The nanobody in this run covered a mixed surface on a DUF3024 domain-containing protein from Saprospirales. Helices, strands and loops all contributed to the site, placing hydrophobic side chains among charged ones of both signs.

Target: MKSKDIQKGTTPEQAHELLYKYHEFIRPPEEIRNKLDIGYSFDGRYIEFFEIRPDWTDKTIIRHHPYAKIRYVKAHGVWRLFWRRASGKWETYKPFPESSDLGDLLEVIDEDSYGCFKG

Starting nanobody: QVQLQESGGGLVQAGGSLRLSCAVSGITFSTYHMYWYRQAPGKQRELVAIIYYDGGTDYADSAKGRFTISRDNTKNTVYLQMDNLKPEDTAVYYCNAWGSYRDYWGQGTQVTVSS

Co-folded model of the target and the binder:
């Protein structure tokens, strides 16, 4: 390994364990998960977070409400953060759009300073 | 500082009604799900009702048909209307805010239902 190739920040391989632990931290108590839970997906490039809750008019329908997306950009070694507009379109989160450290973006989502990550 | 302040508790006879309020400050209230929990002496805290930030609601079985949760985003306040109260509803009632994965609790308000 060349000295300039030392990986800094969070790699996609490291993200799997971080996301697992983060997910356990953010989930609501087990007793209310049938009324509200949090899920995520990660395919090695895209992370998507969503609330899981029954439709309140027909509780046999379970709905996912996406609220944050993070994309890994391998060429630059960074993660980029997106929020979901009311239209359903994803937009760059301009106040803090990227970091090489995935944990920074998870903290930004948790702080939710501008109310963009409803959840 | 985030503050949740419950009010409206007290002593009421069985069959009566109470309206609890929880005033919230220090957060963007409109983005938070709001909850009412209760805890009777010697029992575990239990969920009573949830109101989602978009206005949807859900209830514990013990509260269905008797309790109504609501919110007023202009006053940063969540309410619990409790009707047809029973001695079994005697508990400390807690307001809870959960959103952006932060968990905030009020100090509780006592509800005592006499027979």
């Amino acid at each position: 390994m060349k000295s300039k190739d030392i990986q800094k920040g969070t790699t996609p391989e490291q993200a799997h364990e971080l996301l697992y632990k983060y997910h356990e931290f953010i989930r609501p108590p087990e007793e209310i998960r049938n009324k509200l839970d949090i899920g995520y997906s990660f395919d090695g490039r895209y992370i998507e977070f969503f609330e899981i809750r029954p439709d309140w008019t027909d509780k046999t329908i379970i709905r996912h409400h996406p609220y944050a997306k993070i994309r890994y950009v391998k060429a630059h070694g960074v993660w980029r953060l997106f929020w979901r507009r009311a239209s359903g379109k994803w937009e760059t989160y301009k106040p803090f759009p990227e970091s090489s450290d995935l944990g920074d973006l998870l903290e930004v989502i948790d702080e939710d300073s501008y109310g963009c990550f409803k959840g | 500082q985030v503050q949740l302040q419950e009010s409206g508790g007290g002593l009421v006879q069985a069959g009566g009604s109470l309206r609890l309020s929880c005033a919230v400050s220090g957060i963007t209230f409109s983005t938070y799900h709001m909850y009412w929990y209760r805890q009777a002496p010697g029992k575990q805290r239990e969920l009573v009702a949830i109101i989602y930030y978009d206005g949807g609601t859900d209830y514990a079985d013990s509260a269905k048909g008797r309790f109504t949760i609501s919110r007023d985003n202009t006053k940063n306040t969540v309410y619990l209307q409790m009707d047809n109260l029973k001695p079994e509803d005697t508990a400390v009632y807690y307001c809870n805010a959960w959103g952006s994965y932060r968990d905030y609790w009020g100090q509780g308000t006592q509800v005592t239902v006499s027979s």

All structures and outcomes here came from prediction rather than measurement, and real binding may differ. Residues are numbered sequentially along each chain, not by an antibody scheme. Edited residues always belong to the binder.

## Mutant 1: positions 52 and 102

The first mutant had leucine in place of Tyr52 and serine in place of Arg102. Tyr52, in CDR2, had hydrogen-bonded to the target's Lys35 backbone and packed against its Leu36 and Arg53. Arg102, in CDR3, had grazed the target's Asp110 and Glu111.

The modelled interface deteriorated, and no reliable pose emerged. Losing the tyrosine's ring may have mattered, though the edits could not be separated.

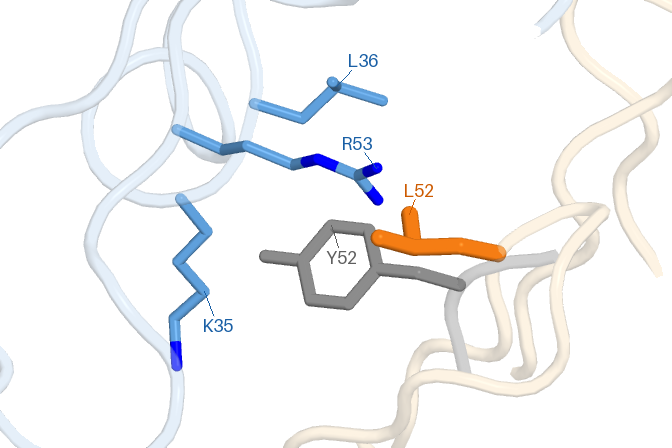
Leucine (orange) in place of Tyr52 (gray), with target residues Lys35, Leu36 and Arg53 in blue. In every panel, a dashed line is a polar contact in that particular model; the description keeps to bonds found in a majority of the models.

## Mutant 2: positions 50 and 58

Next came tryptophan in place of Ile50 and tyrosine in place of Asp58. Both original CDR2 residues had leaned on the target's Lys35, and Asp58 had formed salt bridges with that lysine and the target's Lys59.

The modelled interface deteriorated, leaving the binder's placement uncertain. Two large rings may have crowded the lysines.

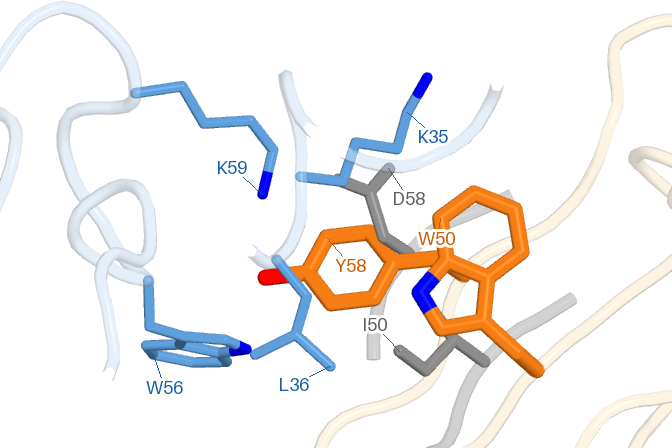
Tryptophan in place of Ile50 and tyrosine in place of Asp58, near target Lys35 and Lys59.

## Mutant 3: positions 53 and 100

This mutant put arginine in place of both Tyr53 (CDR2) and Ser100 (CDR3). The tyrosine had rested on the target's Lys118, and the serine had hydrogen-bonded to its Asp112.

The modelled interface improved, and both edits entered the running best. The binder's Arg53 kept the Lys118 packing, bonded to that residue's backbone and formed a salt bridge with the target's Glu51, despite lying near the target's own Arg53. Arg100 reached the target's Tyr67 and Phe117 backbone. Long, positive side chains apparently suited this acid and these backbone oxygens.

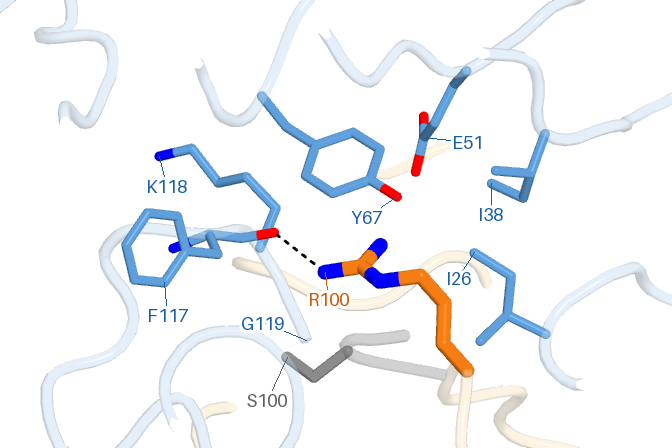
Arginine in place of Ser100, with the old binder overlaid on the new pose, near target Tyr67 and Phe117.

## Mutant 4: positions 33 and 58

Here the edits were arginine in place of His33 and tryptophan in place of Asp58. His33, in CDR1, had packed against the target's Leu36 and Glu51 and hydrogen-bonded to the latter. Asp58 had paired with the target's Lys35.

The modelled interface deteriorated sharply, with no dependable pose. Either larger side chain might have been hard to accommodate.

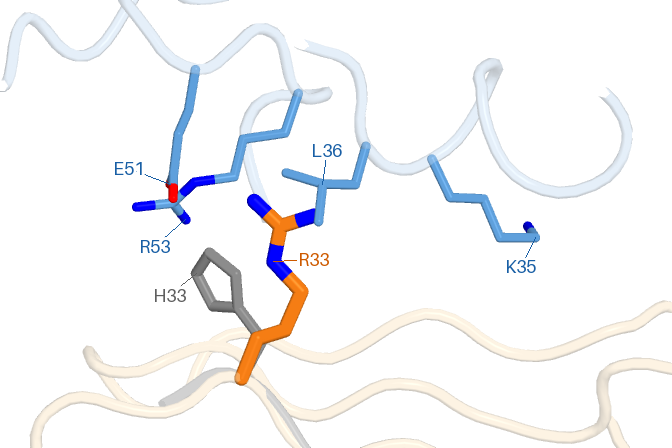
Arginine in place of His33, overlaid on the earlier pose, near target Leu36 and Glu51.

## Mutant 5: positions 28 and 103

Isoleucine went in place of Thr28 (CDR1), and valine in place of Asp103 (CDR3). Neither original had touched the target consistently.

The modelled interface improved, making this the running best. Ile28 packed against the target's Tyr114, Val103 made no lasting contact, and Arg100 gained a hydrogen bond to the target's Tyr67. The added hydrophobic packing may have helped.

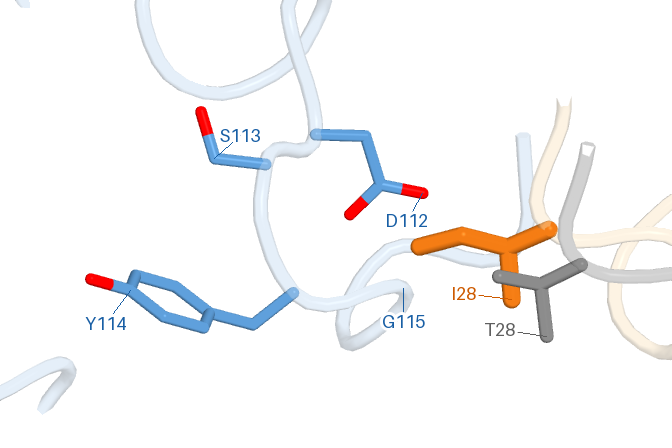
Isoleucine in place of Thr28, beside target Tyr114.

## Mutant 6: positions 35 and 58

This mutant carried isoleucine in place of Tyr35 and asparagine in place of Asp58. Tyr35, in CDR1, had packed against the target's Ile32, while Asp58 had bridged its Lys35 and Lys59.

A large improvement in the modelled interface carried both edits into the running best. Ile35 only brushed Ile32, and Asn58 lay against both lysines without salt bridges. Ile50 shifted from the target's Lys35 to its Leu36, and Arg100 reached its Ile38, while the previous mutant's new contacts disappeared. The binder may have seated better, but the contacts hardly explained so large a gain.

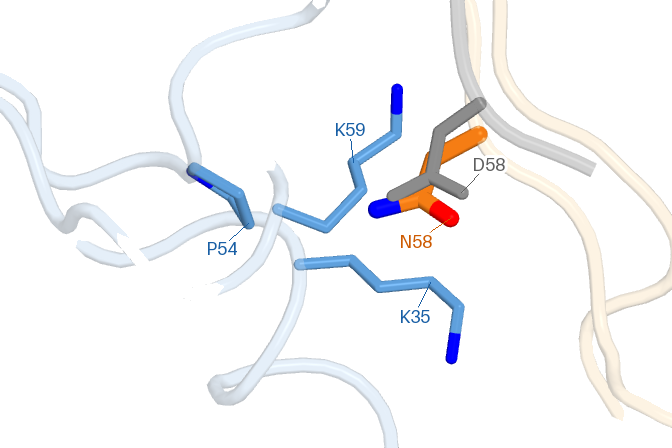
Asparagine in place of Asp58, near target Lys35 and Lys59.

## Mutant 7: positions 31 and 100

The edits were phenylalanine in place of Thr31 and valine in place of Arg100. Thr31, in CDR1, had touched the target's Lys118. Arg100 by now packed against the target's Ile38 and Tyr67, paired with its Glu51 and bonded to the backbone of its Phe117 and Lys118.

The modelled interface deteriorated. Phe31 added contact with the target's Gly115, but Val100 kept only the packing. Losing the arginine's polar bonds was the likely cost.

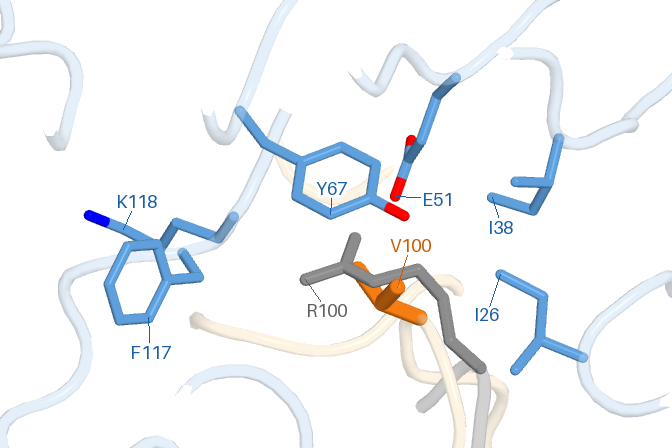
Valine in place of Arg100, among target Ile38, Glu51, Tyr67, Phe117 and Lys118.

## Mutant 8: positions 55 and 102

Leucine went in place of Gly55, a CDR2 residue with no regular contact, and histidine in place of Arg102, then salt-bridged to the target's Glu111.

The modelled interface held level, so the running best stayed. Leu55 found no partner and His102 just grazed the target's Asp110, suggesting that the salt bridge was dispensable.

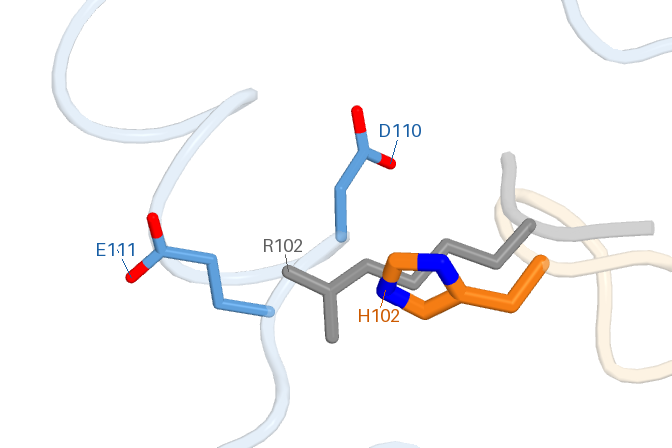
Histidine in place of Arg102, near target Asp110 and Glu111.

## Mutant 9: positions 52 and 100

This mutant had phenylalanine in place of Tyr52 and lysine in place of Arg100. Tyr52 had engaged the target's Lys35 backbone and Arg53, and Arg100 its Ile38, Glu51, Tyr67, Phe117 and Lys118.

The modelled interface was essentially unchanged, and neither edit was kept. Phe52 lost the hydrogen bond but packed against the target's Leu36 and Arg53, while Lys100 reproduced the arginine's contacts. A six-membered ring and a long positive side chain seemed sufficient.

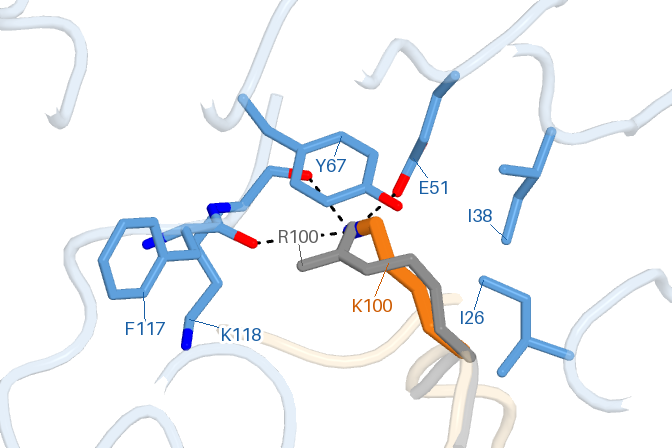
Lysine in place of Arg100, near target Glu51, Phe117 and Lys118.

## Mutant 10: positions 52 and 59

Next were tryptophan in place of Tyr52 and aspartate in place of Tyr59, also in CDR2. Tyr52 had held the target's Lys35 backbone and Arg53, whereas Tyr59 had scarcely reached that lysine.

The modelled interface deteriorated badly. Trp52 still met the target's Arg53 but lost the hydrogen bond, while Asp59 and Asn58 gained bonds to the target's Lys35. Since phenylalanine had managed without that lost bond, tryptophan's bulk or the edit at 59 was the likelier cause.

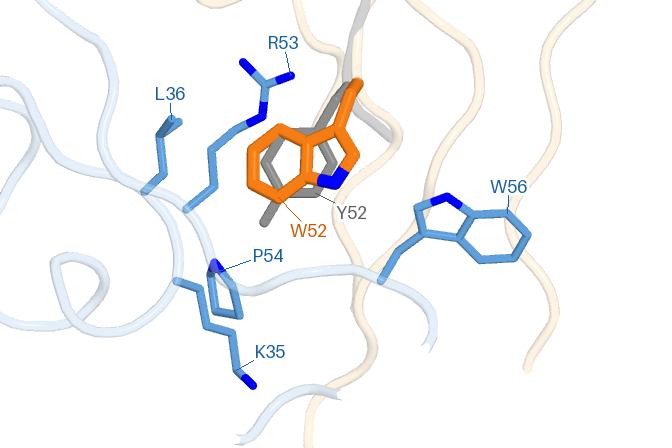
Tryptophan in place of Tyr52, near target Lys35, Leu36 and Arg53.

## Mutant 11: positions 52 and 101

Leucine in place of Tyr52 returned, now with phenylalanine in place of Tyr101. Tyr52 had contacted the target's Lys35 and Arg53, and Tyr101, in CDR3, its Phe25, Ile26 and Asp110.

The deterioration of the modelled interface was steep. Leu52 packed against the target's Leu36 and Arg53, and Phe101 lost Ile26. As in the first mutant, leucine may have been a poor substitute for a flat ring.

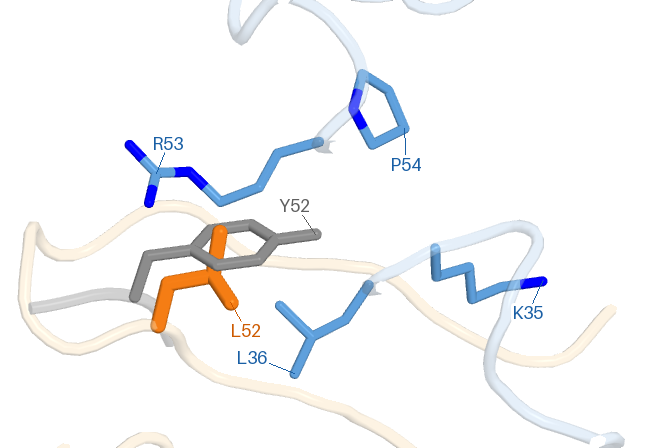
Leucine in place of Tyr52, beside target Leu36 and Arg53.

## Mutant 12: positions 50 and 58

This pair was methionine in place of Ile50, which had touched the target's Leu36, and tyrosine in place of Asn58, which had touched its Lys35 and Lys59.

The modelled interface deteriorated markedly. Met50 moved to the target's Ile32, displacing the contact made by framework residue Leu47, and Tyr58 kept only Lys35. Every ring tried at 58 had accompanied a decline, hinting at limited room.

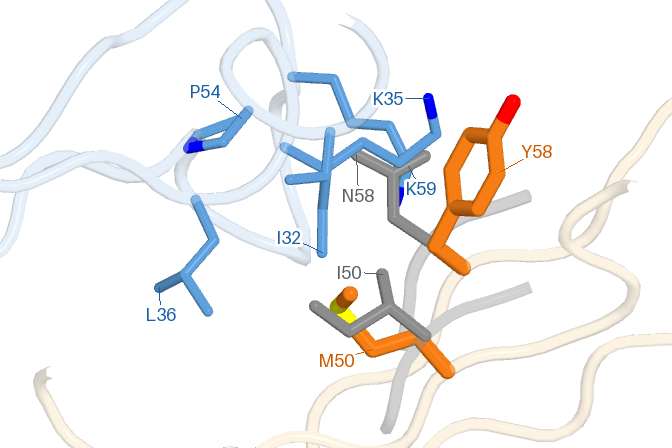
Methionine in place of Ile50 and tyrosine in place of Asn58, near target Ile32, Lys35, Leu36 and Lys59.

## Mutant 13: positions 35 and 56

Alanine went in place of Ile35, and glutamate in place of Gly56 in CDR2. The originals had lightly touched the target's Ile32 and Trp56, respectively.

The modelled interface deteriorated greatly, although Glu56 packed against Trp56 and formed a salt bridge with the target's Arg53. Ala35 lost contact. A cavity at 35, or strain from replacing a flexible glycine, may have outweighed the gains.

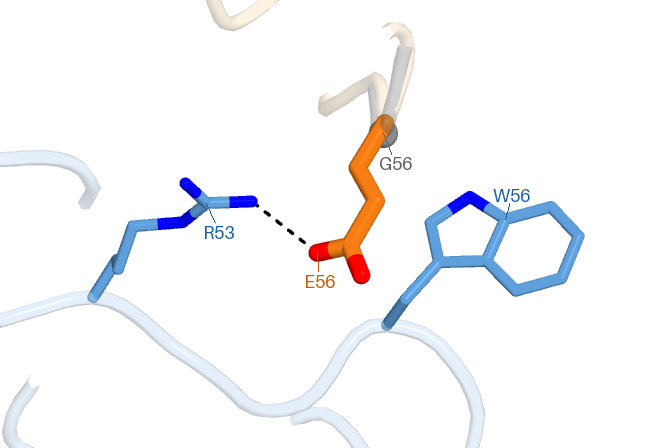
Glutamate in place of Gly56, near target Arg53 and Trp56.

## Mutant 14: positions 54 and 98

The edits were glutamate in place of Asp54 and tyrosine in place of Trp98. Asp54, in CDR2, had paired with the target's Arg53, and Trp98, in CDR3, had covered its Pro28, Leu36 and Ile38.

The modelled interface deteriorated. Glu54 kept the salt bridge, while Tyr98 bonded to the target's Ile26 backbone but lost Ile38. The smaller ring probably filled this hydrophobic patch less well.

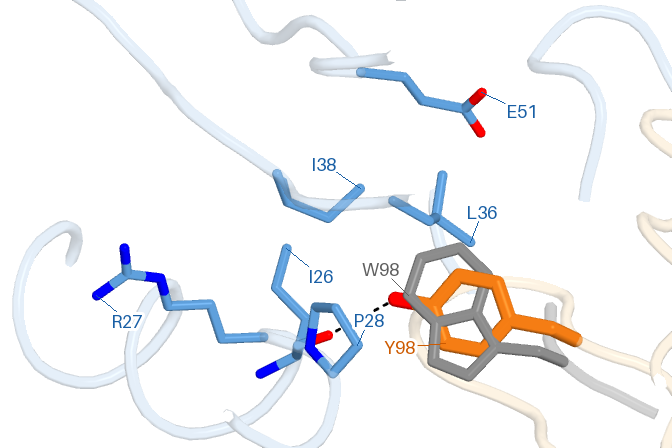
Tyrosine in place of Trp98, among target Ile26, Pro28, Leu36 and Ile38.

## Mutant 15: positions 54 and 101

Here glycine stood in place of Asp54, the partner of the target's Arg53, and serine in place of Tyr101, which had rested on its Phe25, Ile26 and Asp110.

The modelled interface neither improved nor deteriorated appreciably, and the running best remained. Gly54 merely brushed the target's Trp56, and Ser101 retained only Asp110. The lost contacts apparently contributed little.

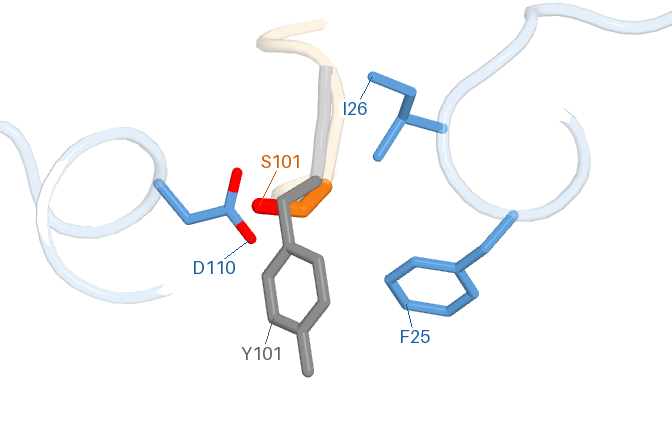
Serine in place of Tyr101, near target Phe25, Ile26 and Asp110.

## Mutant 16: positions 52 and 100

This mutant combined isoleucine in place of Tyr52 with lysine in place of Arg100. The tyrosine had met the target's Lys35 and Arg53, and the arginine its Ile38, Glu51, Tyr67, Phe117 and Lys118.

The modelled interface deteriorated severely. Ile52 packed only against the target's Arg53, Asp54 lost its salt bridge, and Lys100 lost the Phe117 bond. Mutant 9 differed only in having phenylalanine at 52, which singled out the isoleucine, probably for its branched shape and missing ring.

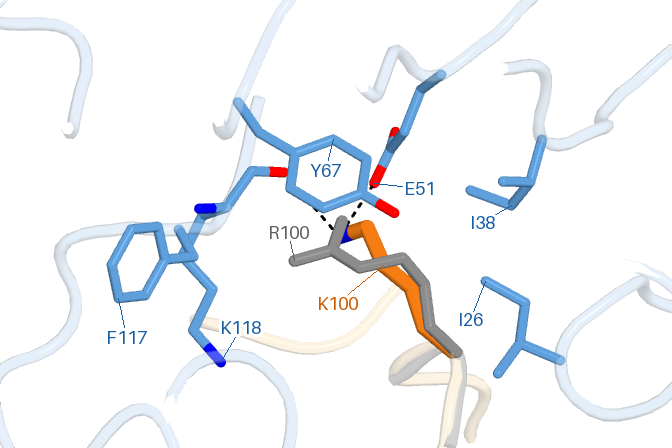
Lysine in place of Arg100, among target Ile38, Glu51, Tyr67 and Lys118.

## Mutant 17: positions 35 and 50

Methionine went in place of Ile35, which had skimmed the target's Ile32, and aspartate in place of Ile50, which had packed against its Leu36.

The modelled interface deteriorated drastically, and no trustworthy pose was found. Burying a charge against hydrophobic residues was a plausible cause.

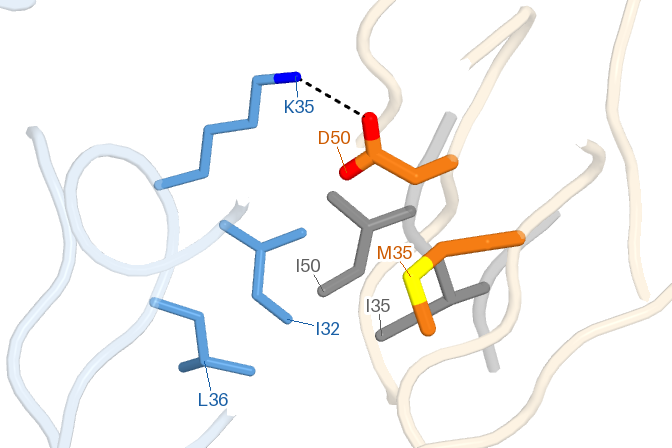
Methionine in place of Ile35 and aspartate in place of Ile50, near target Ile32 and Leu36.

## Mutant 18: positions 53 and 102

The edits were tyrosine in place of the binder's Arg53 and glycine in place of Arg102. The former had engaged the target's Glu51 and Lys118, the latter its Glu111.

The modelled interface deteriorated. Tyr53 kept only the Lys118 packing, and Gly102 lost contact. Because mutant 8 had tolerated losing the Glu111 bridge, the loss at 53 seemed more important, though glycine might also have loosened CDR3.

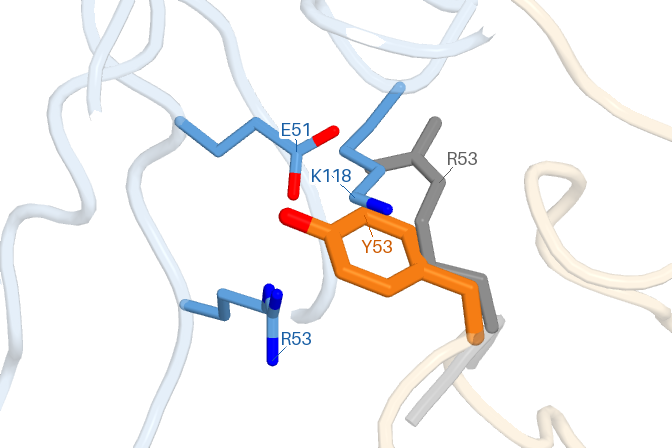
Tyrosine in place of the binder's Arg53, near target Glu51, Arg53 and Lys118.

## What this target wanted

The best design overall was mutant 6, whose modelled interface was confidently predicted and far better than the starting one. It carried Ile28, Ile35, Arg53, Asn58, Arg100 and Val103.

Final nanobody: QVQLQESGGGLVQAGGSLRLSCAVSGIIFSTYHMIWYRQAPGKQRELVAIIYRDGGTNYADSAKGRFTISRDNTKNTVYLQMDNLKPEDTAVYYCNAWGRYRVYWGQGTQVTVSS

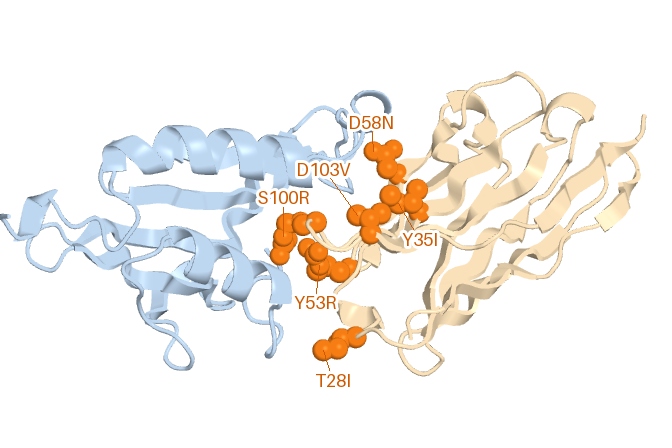
The final complex, with the target pale blue, the binder pale orange and the changed side chains as orange spheres.

The predictions favored long, positive side chains aimed at the target's Glu51 and the backbone around its Phe117 and Lys118: arginine at binder position 53, and arginine or lysine at 100. They favored tyrosine or phenylalanine at 52, against the target's Arg53, and tryptophan at 98, over its Pro28, Leu36 and Ile38. Histidine at 33, isoleucine at 35 and 50, and a compact asparagine at 58 completed the preferred surface, though paired edits left their individual shares uncertain. The contacts made from 54, 101 and 102 looked more expendable.

The predictions disfavored leucine, isoleucine or tryptophan at 52, rings at 58, bulk or negative charge at 50, and a short hydrophobic side chain at 100.